# Fitting an antibody to an acidic protein surface

A surface rich in carboxylates poses a chemical problem for a binder. Charged groups are well solvated, so covering them is costly unless new polar partners replace the water, while the nonpolar side chains among them are best buried. The site studied here, on a lipoyl-binding domain-containing protein, mixed glutamates and aspartates with phenylalanine, methionine and valine across several strands and loops.

Target sequence: MKAMIEEIYSPCKGKVEEIFVDESSYVYEWEKLMMIQKNDGTVEEIKVGISGHIRSVNIEIGQEIDVDTLLLKLEDDLLITGCE

Starting antibody Fv: VH: EVKLHQSGAELVNPGASVKISCKAPGYISKGGYVEWVKQRPGHGLEWIGEIYPSKGKTNYNEKFKDKATFTADTSSNTAYMQLSSLTSDDSAVYYCAKNRFQYWGQGTTVTVSS VL: DIELTQSPSSMYASLGERVTITCKASQDINFKLNWFQQKPGKSPKTLIYHASLLQDGVPSRFSGSGSGQDYSLIISSLEFEDMGIYYCLQRDNTPFTFGGGTKLELK

Predicted complex (target, then binder):
Amino acid sequence: MKAMIEEIYSPCKGKVEEIFVDESSYVYEWEKLMMIQKNDGTVEEIKVGISGHIRSVNIEIGQEIDVDTLLLKLEDDLLITGCE
Amino acid sequence: EVKLHQSGAELVNPGASVKISCKAPGYISKGGYVEWVKQRPGHGLEWIGEIYPSKGKTNYNEKFKDKATFTADTSSNTAYMQLSSLTSDDSAVYYCAKNRFQYWGQGTTVTVSS
Amino acid sequence: DIELTQSPSSMYASLGERVTITCKASQDINFKLNWFQQKPGKSPKTLIYHASLLQDGVPSRFSGSGSGQDYSLIISSLEFEDMGIYYCLQRDNTPFTFGGGTKLELK
């Protein structure tokens, strides 16, 4: 069986303001993972509807990012054969 | 309300040390900084510093760099602050906080006897 | 160090009244301001983070606004349980600093 790795991408252009997780983290559904500050000063909070272990964090606080920049990889703690 | 769990009140002699713990519940991510704050009547709230437990990175307020030492145990999601060479000025309530002060501990009262 | 000046230092207000508390920073803090409430003998409870985001479980009568150096906490209709001390906190630059507090009392 193979682990399901979810790649989480940025929905917006902005600057990484805060990262609340790292590679040692287990996260729950809809947990606040990070905050991206957009150019107008408002914040996009990054949350996902799955739980699991953070495999990598691919950005740093202060980094400028764009739509579809890879933010992190999350190992889903459900066993899923690659059909989903 | 989400709360961090801190160790209990301490009554200590001058010159001693004390170690305060701060444990996040299992539903709080292990990443990010843990912040430490001092509160005394008449002196307001003061930021002592922070530690990133999994990375071991620390940042101290210059005012407290010779007073406080931060450590952490990432396996138990617990951060520690040791206060050394205690004086009456160290008598206070000490708080931990996480996720850039979104979540707070219940506080630990330290009383340094005269 | 960034200084935060809260106004007023204390105030009296009636139930149902709109209350505004301000926090002025000594420099631009780019929305990195939190508001928290502390009742006697209790730990802080975060109300607002990042200037305007309402913390989970906080009543919608609380709101925050502002930018740059000037920020406000608003209670749209004061309730008895809202009595206590309110603090602002900046997290833009270390050392992180706190306002002096605003004590809110029933008139």

Residues are numbered sequentially along each chain, not by an antibody convention. All structures and binding effects were computed, and none was tested by experiment. Each design was compared with the parent sequence, meaning the best one up to that point.

## 1. Light-chain Phe31 to His

Mutating light-chain Phe31 to His sharply decreased predicted affinity. This CDR-L1 phenylalanine had rested against target Gly41, and the mutant had no reliably modeled binding position. Glycine leaves its backbone open to a flat ring, which the smaller, more polar imidazole may have covered less well. Phe31 was kept.

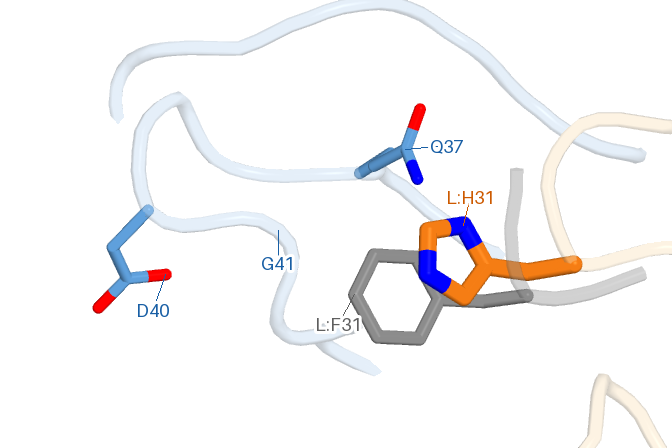
Light-chain Phe31 to His, with the old side chain in gray, the new one in orange, and target Gln37, Asp40 and Gly41 in blue. The close-ups each come from a single predicted structure, whose polar contacts are dashed; only those that persist from model to model count as bonds in the text.

## 2. Heavy-chain Gly31 to Trp

With heavy-chain Gly31 changed to Trp, the antibody was predicted to bind worse. The CDR-H1 glycine had only grazed target Phe20, Val21, Asp22 and Ser25. An indole may have been too bulky there, although the mutant complex was too uncertain to show this. The parent sequence stood.

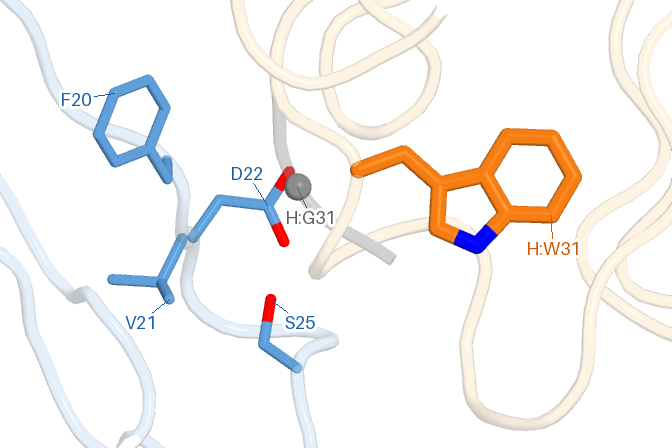
Heavy-chain Gly31 to Trp, overlaid on the parent's pose beside target Phe20, Val21, Asp22 and Ser25.

## 3. Light-chain Phe31 to Arg

Light-chain Phe31 to Arg was predicted to impair binding and was discarded. The ring that lay on target Gly41 was gone, and no dependable arrangement emerged for the arginine. Positive charge might seem suited to an acidic target, but this spot apparently favored nonpolar packing.

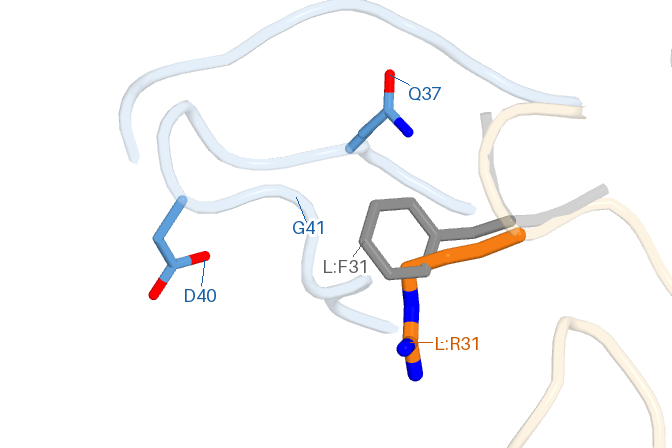
Light-chain Phe31 to Arg near target Gln37, Asp40 and Gly41.

## 4. Heavy-chain Tyr52 to Leu and light-chain Phe31 to Arg

Combining heavy-chain Tyr52 to Leu with light-chain Phe31 to Arg made binding far less likely, by the model. The two rings had packed against target Asp22 and Gly41, respectively, and their replacements could not be placed with confidence. Since Arg31 alone had cost less, the leucine in CDR-H2 probably added to the damage. Neither mutation was retained.

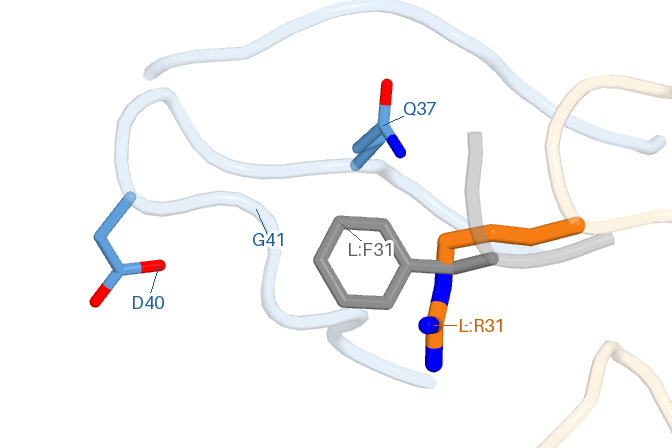
Light-chain Phe31 to Arg in the double mutant, with target Gln37, Asp40 and Gly41.

## 5. Heavy-chain Gln102 to Met

Heavy-chain Gln102 to Met increased predicted affinity. In CDR-H3, the glutamine had hydrogen-bonded to target Lys32, whereas methionine packed against both that lysine and target Phe20. Light-chain Asn30 also gained a backbone hydrogen bond to target Gln37. Meanwhile, light-chain His50 lost its packing on target Met35, and light-chain Gln55 lost its bond to target Lys32.

Exposed hydrogen bonds often contribute little because water competes for them, so covering nonpolar surface may have been the better trade. Met102 entered the parent sequence.

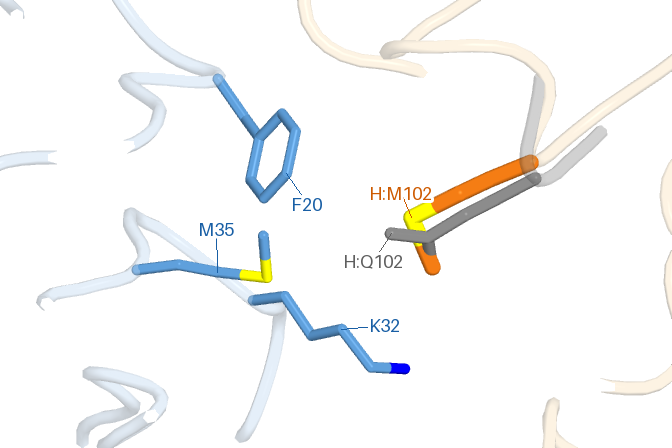
Heavy-chain Gln102 to Met with target Phe20, Lys32 and Met35.

## 6. Heavy-chain Tyr33 to Arg

Changing heavy-chain Tyr33 to Arg caused a large decrease in predicted affinity. This CDR-H1 tyrosine had no consistent target contact, and the mutant gave no trustworthy complex, so contacts did not explain the result. The ring may have supported the neighboring loops, and it stayed.

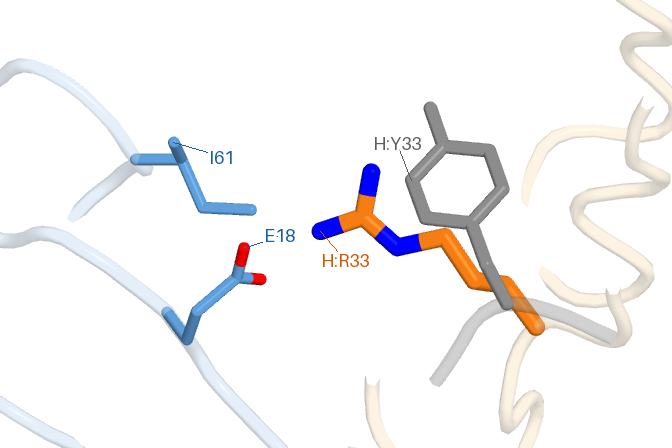
Heavy-chain Tyr33 to Arg, superimposed on the parent's pose with target Glu18 and Ile61.

## 7. Light-chain Phe31 to Arg

In the parent sequence carrying heavy-chain Met102, light-chain Phe31 to Arg was predicted to impair binding severely. Once again the ring on target Gly41 was removed and the binding geometry became uncertain. The heavy-chain gain had evidently not made this phenylalanine dispensable, and the mutation was dropped.

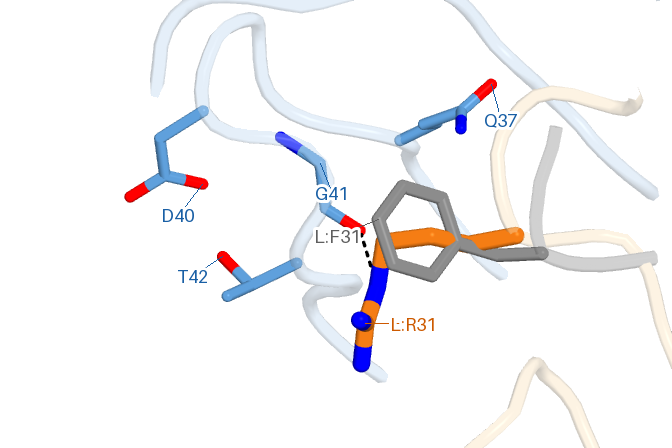
Light-chain Phe31 to Arg beside target Gln37, Asp40, Gly41 and Thr42.

## 8. Heavy-chain Arg100 to Tyr

The design with heavy-chain Arg100 mutated to Tyr was predicted to bind better. The CDR-H3 arginine had packed against target Glu18 and formed a salt bridge with it. Tyrosine instead lay across target Glu17, Glu18, Phe20 and Met35, and hydrogen-bonded to Glu17.

Elsewhere, target Glu17 exchanged a hydrogen bond with light-chain His50 for a salt bridge with light-chain Lys32. Heavy-chain Tyr52 gained a bond to the backbone of target Ile19, and heavy-chain Ser54 packed against target Asp22. A ring with a polar tip plausibly matched this mixed patch better than a charge directed at one glutamate. Tyr100 was carried forward.

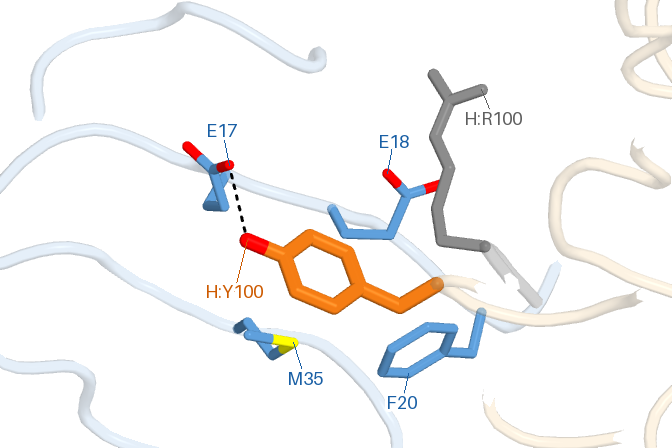
Heavy-chain Arg100 to Tyr among target Glu17, Glu18, Phe20 and Met35.

## 9. Light-chain Phe31 to His and Tyr49 to Trp

Together, light-chain Phe31 to His and Tyr49 to Trp greatly decreased predicted affinity. Phe31 had covered target Gly41, while Tyr49, a framework residue, had packed against target Met35 and Glu45 and hydrogen-bonded to the latter. The mutant's contacts could not be established, and this design alone could not divide the loss between the mutations. Both were set aside.

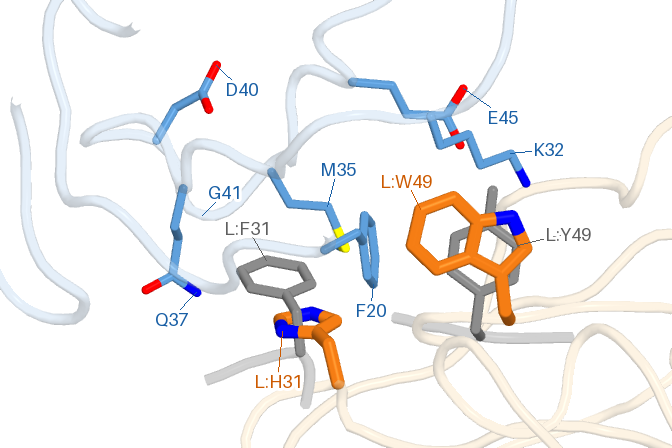
Light-chain Tyr49 to Trp and Phe31 to His, with target residues including Lys32, Met35, Gly41 and Glu45.

## 10. Heavy-chain Tyr33 to Arg

Heavy-chain Tyr33 to Arg, now alongside heavy-chain Tyr100, left the antibody much less likely to bind, by the model. In this parent sequence Tyr33 touched target Ile61, while the mutant again lacked a well-defined pose. Arginine had also fared badly when there was no such contact to lose, which pointed to a structural role for the ring or a poorly tolerated charge. Tyr33 remained.

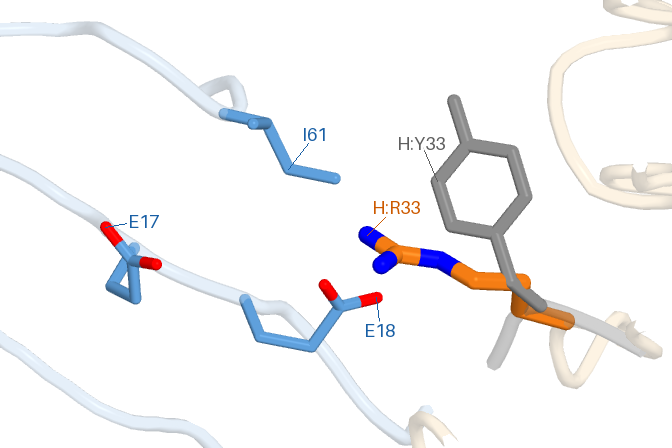
Heavy-chain Tyr33 to Arg, laid over the parent's pose near target Glu17, Glu18 and Ile61.

## 11. Light-chain Tyr49 to Trp

On its own, light-chain Tyr49 to Trp was predicted to make binding far worse. No reliable complex was obtained, but tryptophan lacks the hydroxyl available to bond with target Glu45, and its larger ring may have fitted poorly beside target Met35. Aromatic character alone seemed insufficient, and the parent sequence was unchanged.

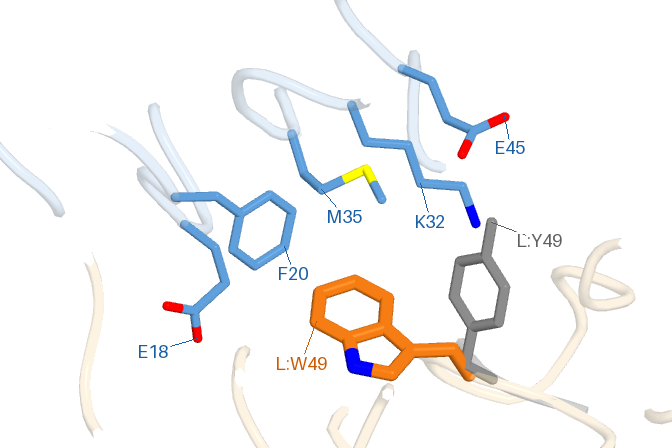
Light-chain Tyr49 to Trp with target Glu18, Phe20, Lys32, Met35 and Glu45.

## 12. Light-chain Lys32 to Arg

Light-chain Lys32 to Arg left predicted affinity essentially unchanged. At this CDR-L1 position, either side chain packed against target Glu17 and formed a salt bridge with it. Light-chain His50 gained packing on target Glu17 and Met35, while heavy-chain Tyr52 lost its bond to target Ile19 and heavy-chain Ser54 its packing on target Asp22. Either cation appeared adequate, and lysine was retained.

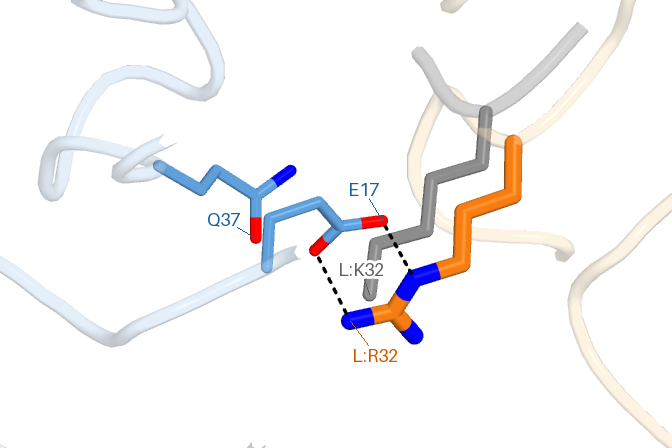
Light-chain Lys32 to Arg beside target Glu17 and Gln37.

## 13. Heavy-chain Gly31 to Leu

Mutating heavy-chain Gly31 to Leu decreased predicted affinity. By now the glycine formed a backbone-to-backbone hydrogen bond with target Phe20, which leucine gave up for packing against target Asp22 and Val57. Heavy-chain Ser29 and Lys30 found new contacts along target Phe20 to Asp22. However, hydrogen bonds from heavy-chain Ser29 to target Ser25 and from heavy-chain Tyr52 to target Ile19 disappeared, as did the packing of heavy-chain Ser54.

Taken with the earlier tryptophan, this suggested that bulk here hindered a close backbone approach. Glycine was kept.

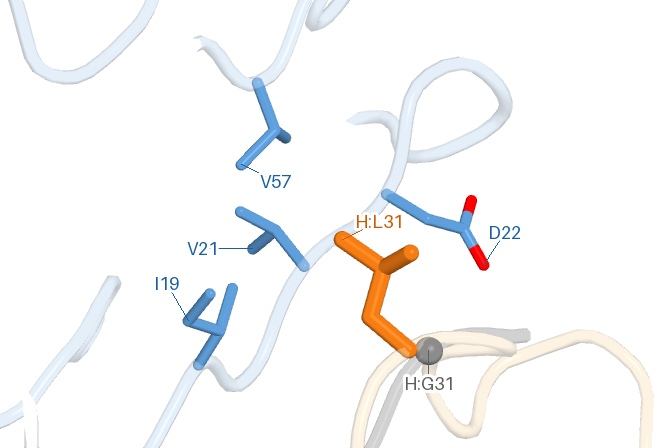
Heavy-chain Gly31 to Leu, with the parent overlaid on the new pose near target Ile19, Val21, Asp22 and Val57.

## 14. Heavy-chain Tyr27 to Thr and Tyr52 to Arg

Heavy-chain Tyr27 to Thr and Tyr52 to Arg were jointly predicted to improve binding. Arg52 preserved the tyrosine's hydrogen bonds to the backbone of target Ile19 and Val21 and added a salt bridge to target Asp22. In CDR-H1, Tyr27 had only brushed target Tyr28 and Glu31, and threonine made no lasting contact. Heavy-chain Ser29 lost its bond to target Ser25.

A guanidinium can serve backbone carbonyls and a carboxylate at once, which offered a plausible explanation, but neither mutation was tested alone. Both joined the parent sequence.

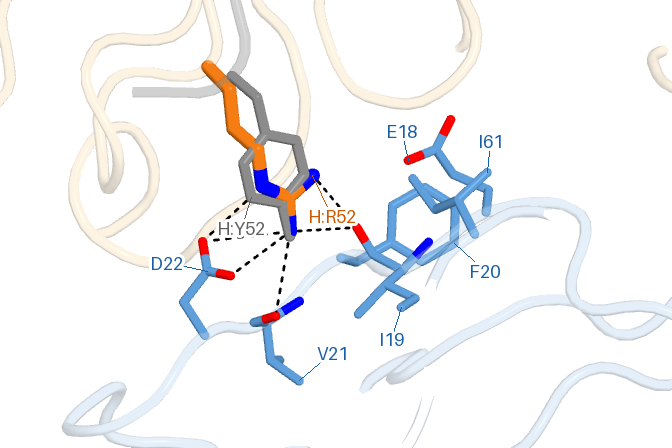
Heavy-chain Tyr52 to Arg with target Glu18 through Asp22 and Ile61.

## 15. Heavy-chain Tyr100 to Arg and light-chain Phe31 to His

Reverting heavy-chain Tyr100 to Arg while changing light-chain Phe31 to His produced a steep decrease in predicted affinity. Arginine recovered its salt bridge to target Glu18 but gave up the contacts with target Glu17, Phe20 and Met35. Histidine still lay against target Gly41, so the contacts revealed no obvious defect there. Earlier single mutations had favored both Tyr100 and Phe31, suggesting that each change contributed. Neither was adopted.

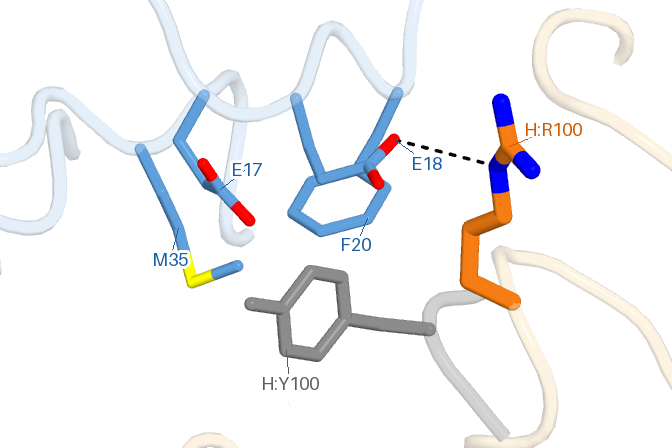
Heavy-chain Tyr100 to Arg among target Glu17, Glu18, Phe20 and Met35.

## 16. Light-chain Tyr49 to Trp

With light-chain Tyr49 mutated to Trp in the updated parent sequence, the design was predicted to bind far worse. Tryptophan still packed against target Met35 but lost the hydrogen bonds to target Lys32 and Glu45, along with the packing on Glu45.

The disturbance seemed to spread. Although light-chain His50 gained packing on target Glu17, heavy-chain Tyr100 lost its hold on that residue, and heavy-chain Arg52 lost its bond to target Val21. Tyr49 was retained.

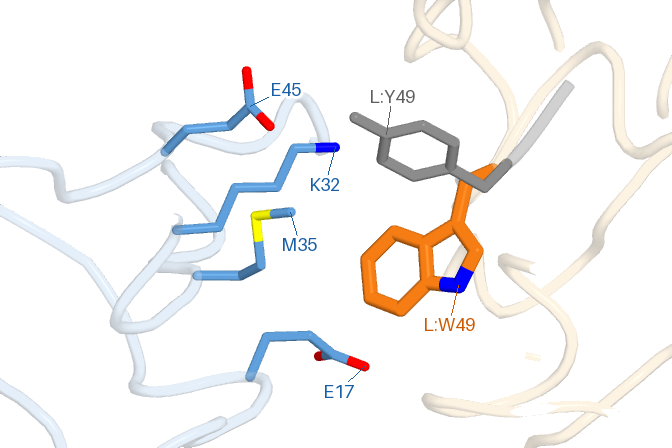
Light-chain Tyr49 to Trp near target Glu17, Lys32, Met35 and Glu45.

## What the predictions favored

The best sequence was design 14: VH: EVKLHQSGAELVNPGASVKISCKAPGTISKGGYVEWVKQRPGHGLEWIGEIRPSKGKTNYNEKFKDKATFTADTSSNTAYMQLSSLTSDDSAVYYCAKNYFMYWGQGTTVTVSS VL: DIELTQSPSSMYASLGERVTITCKASQDINFKLNWFQQKPGKSPKTLIYHASLLQDGVPSRFSGSGSGQDYSLIISSLEFEDMGIYYCLQRDNTPFTFGGGTKLELK

It carried heavy-chain Tyr27 to Thr, Tyr52 to Arg, Arg100 to Tyr and Gln102 to Met, with the light chain unchanged. It was predicted to bind far better than the starting antibody, with moderate confidence in the modeled interface.

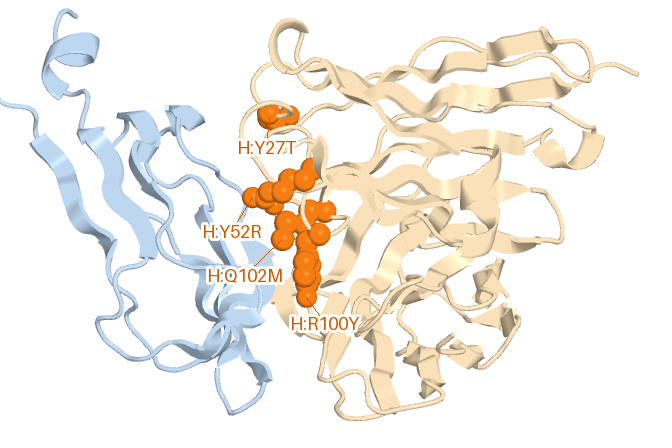
The final complex, with the target in pale blue, the antibody in pale orange and the side chains that differ from the start as orange spheres.

In the heavy chain, the predictions favored tyrosine at position 100, spanning the acidic and nonpolar patch of target Glu17, Glu18, Phe20 and Met35. Position 52 suited a hydrogen-bond donor to the target backbone, with arginine, tested only alongside Thr27, also pairing with target Asp22. Methionine was preferred to glutamine at 102, although its packing was no longer evident in the final model.

In the light chain, they favored phenylalanine at 31 against target Gly41, either lysine or arginine at 32 beside target Glu17, and tyrosine at 49 to bond with target Lys32 and Glu45 while covering Met35.

The predictions disfavored bulk at heavy-chain 31, arginine at heavy-chain 33, histidine or arginine at light-chain 31, tryptophan at light-chain 49 and probably leucine at heavy-chain 52. Despite the site's acidity, they supported positive charge only where it met a carboxylate without sacrificing broader packing.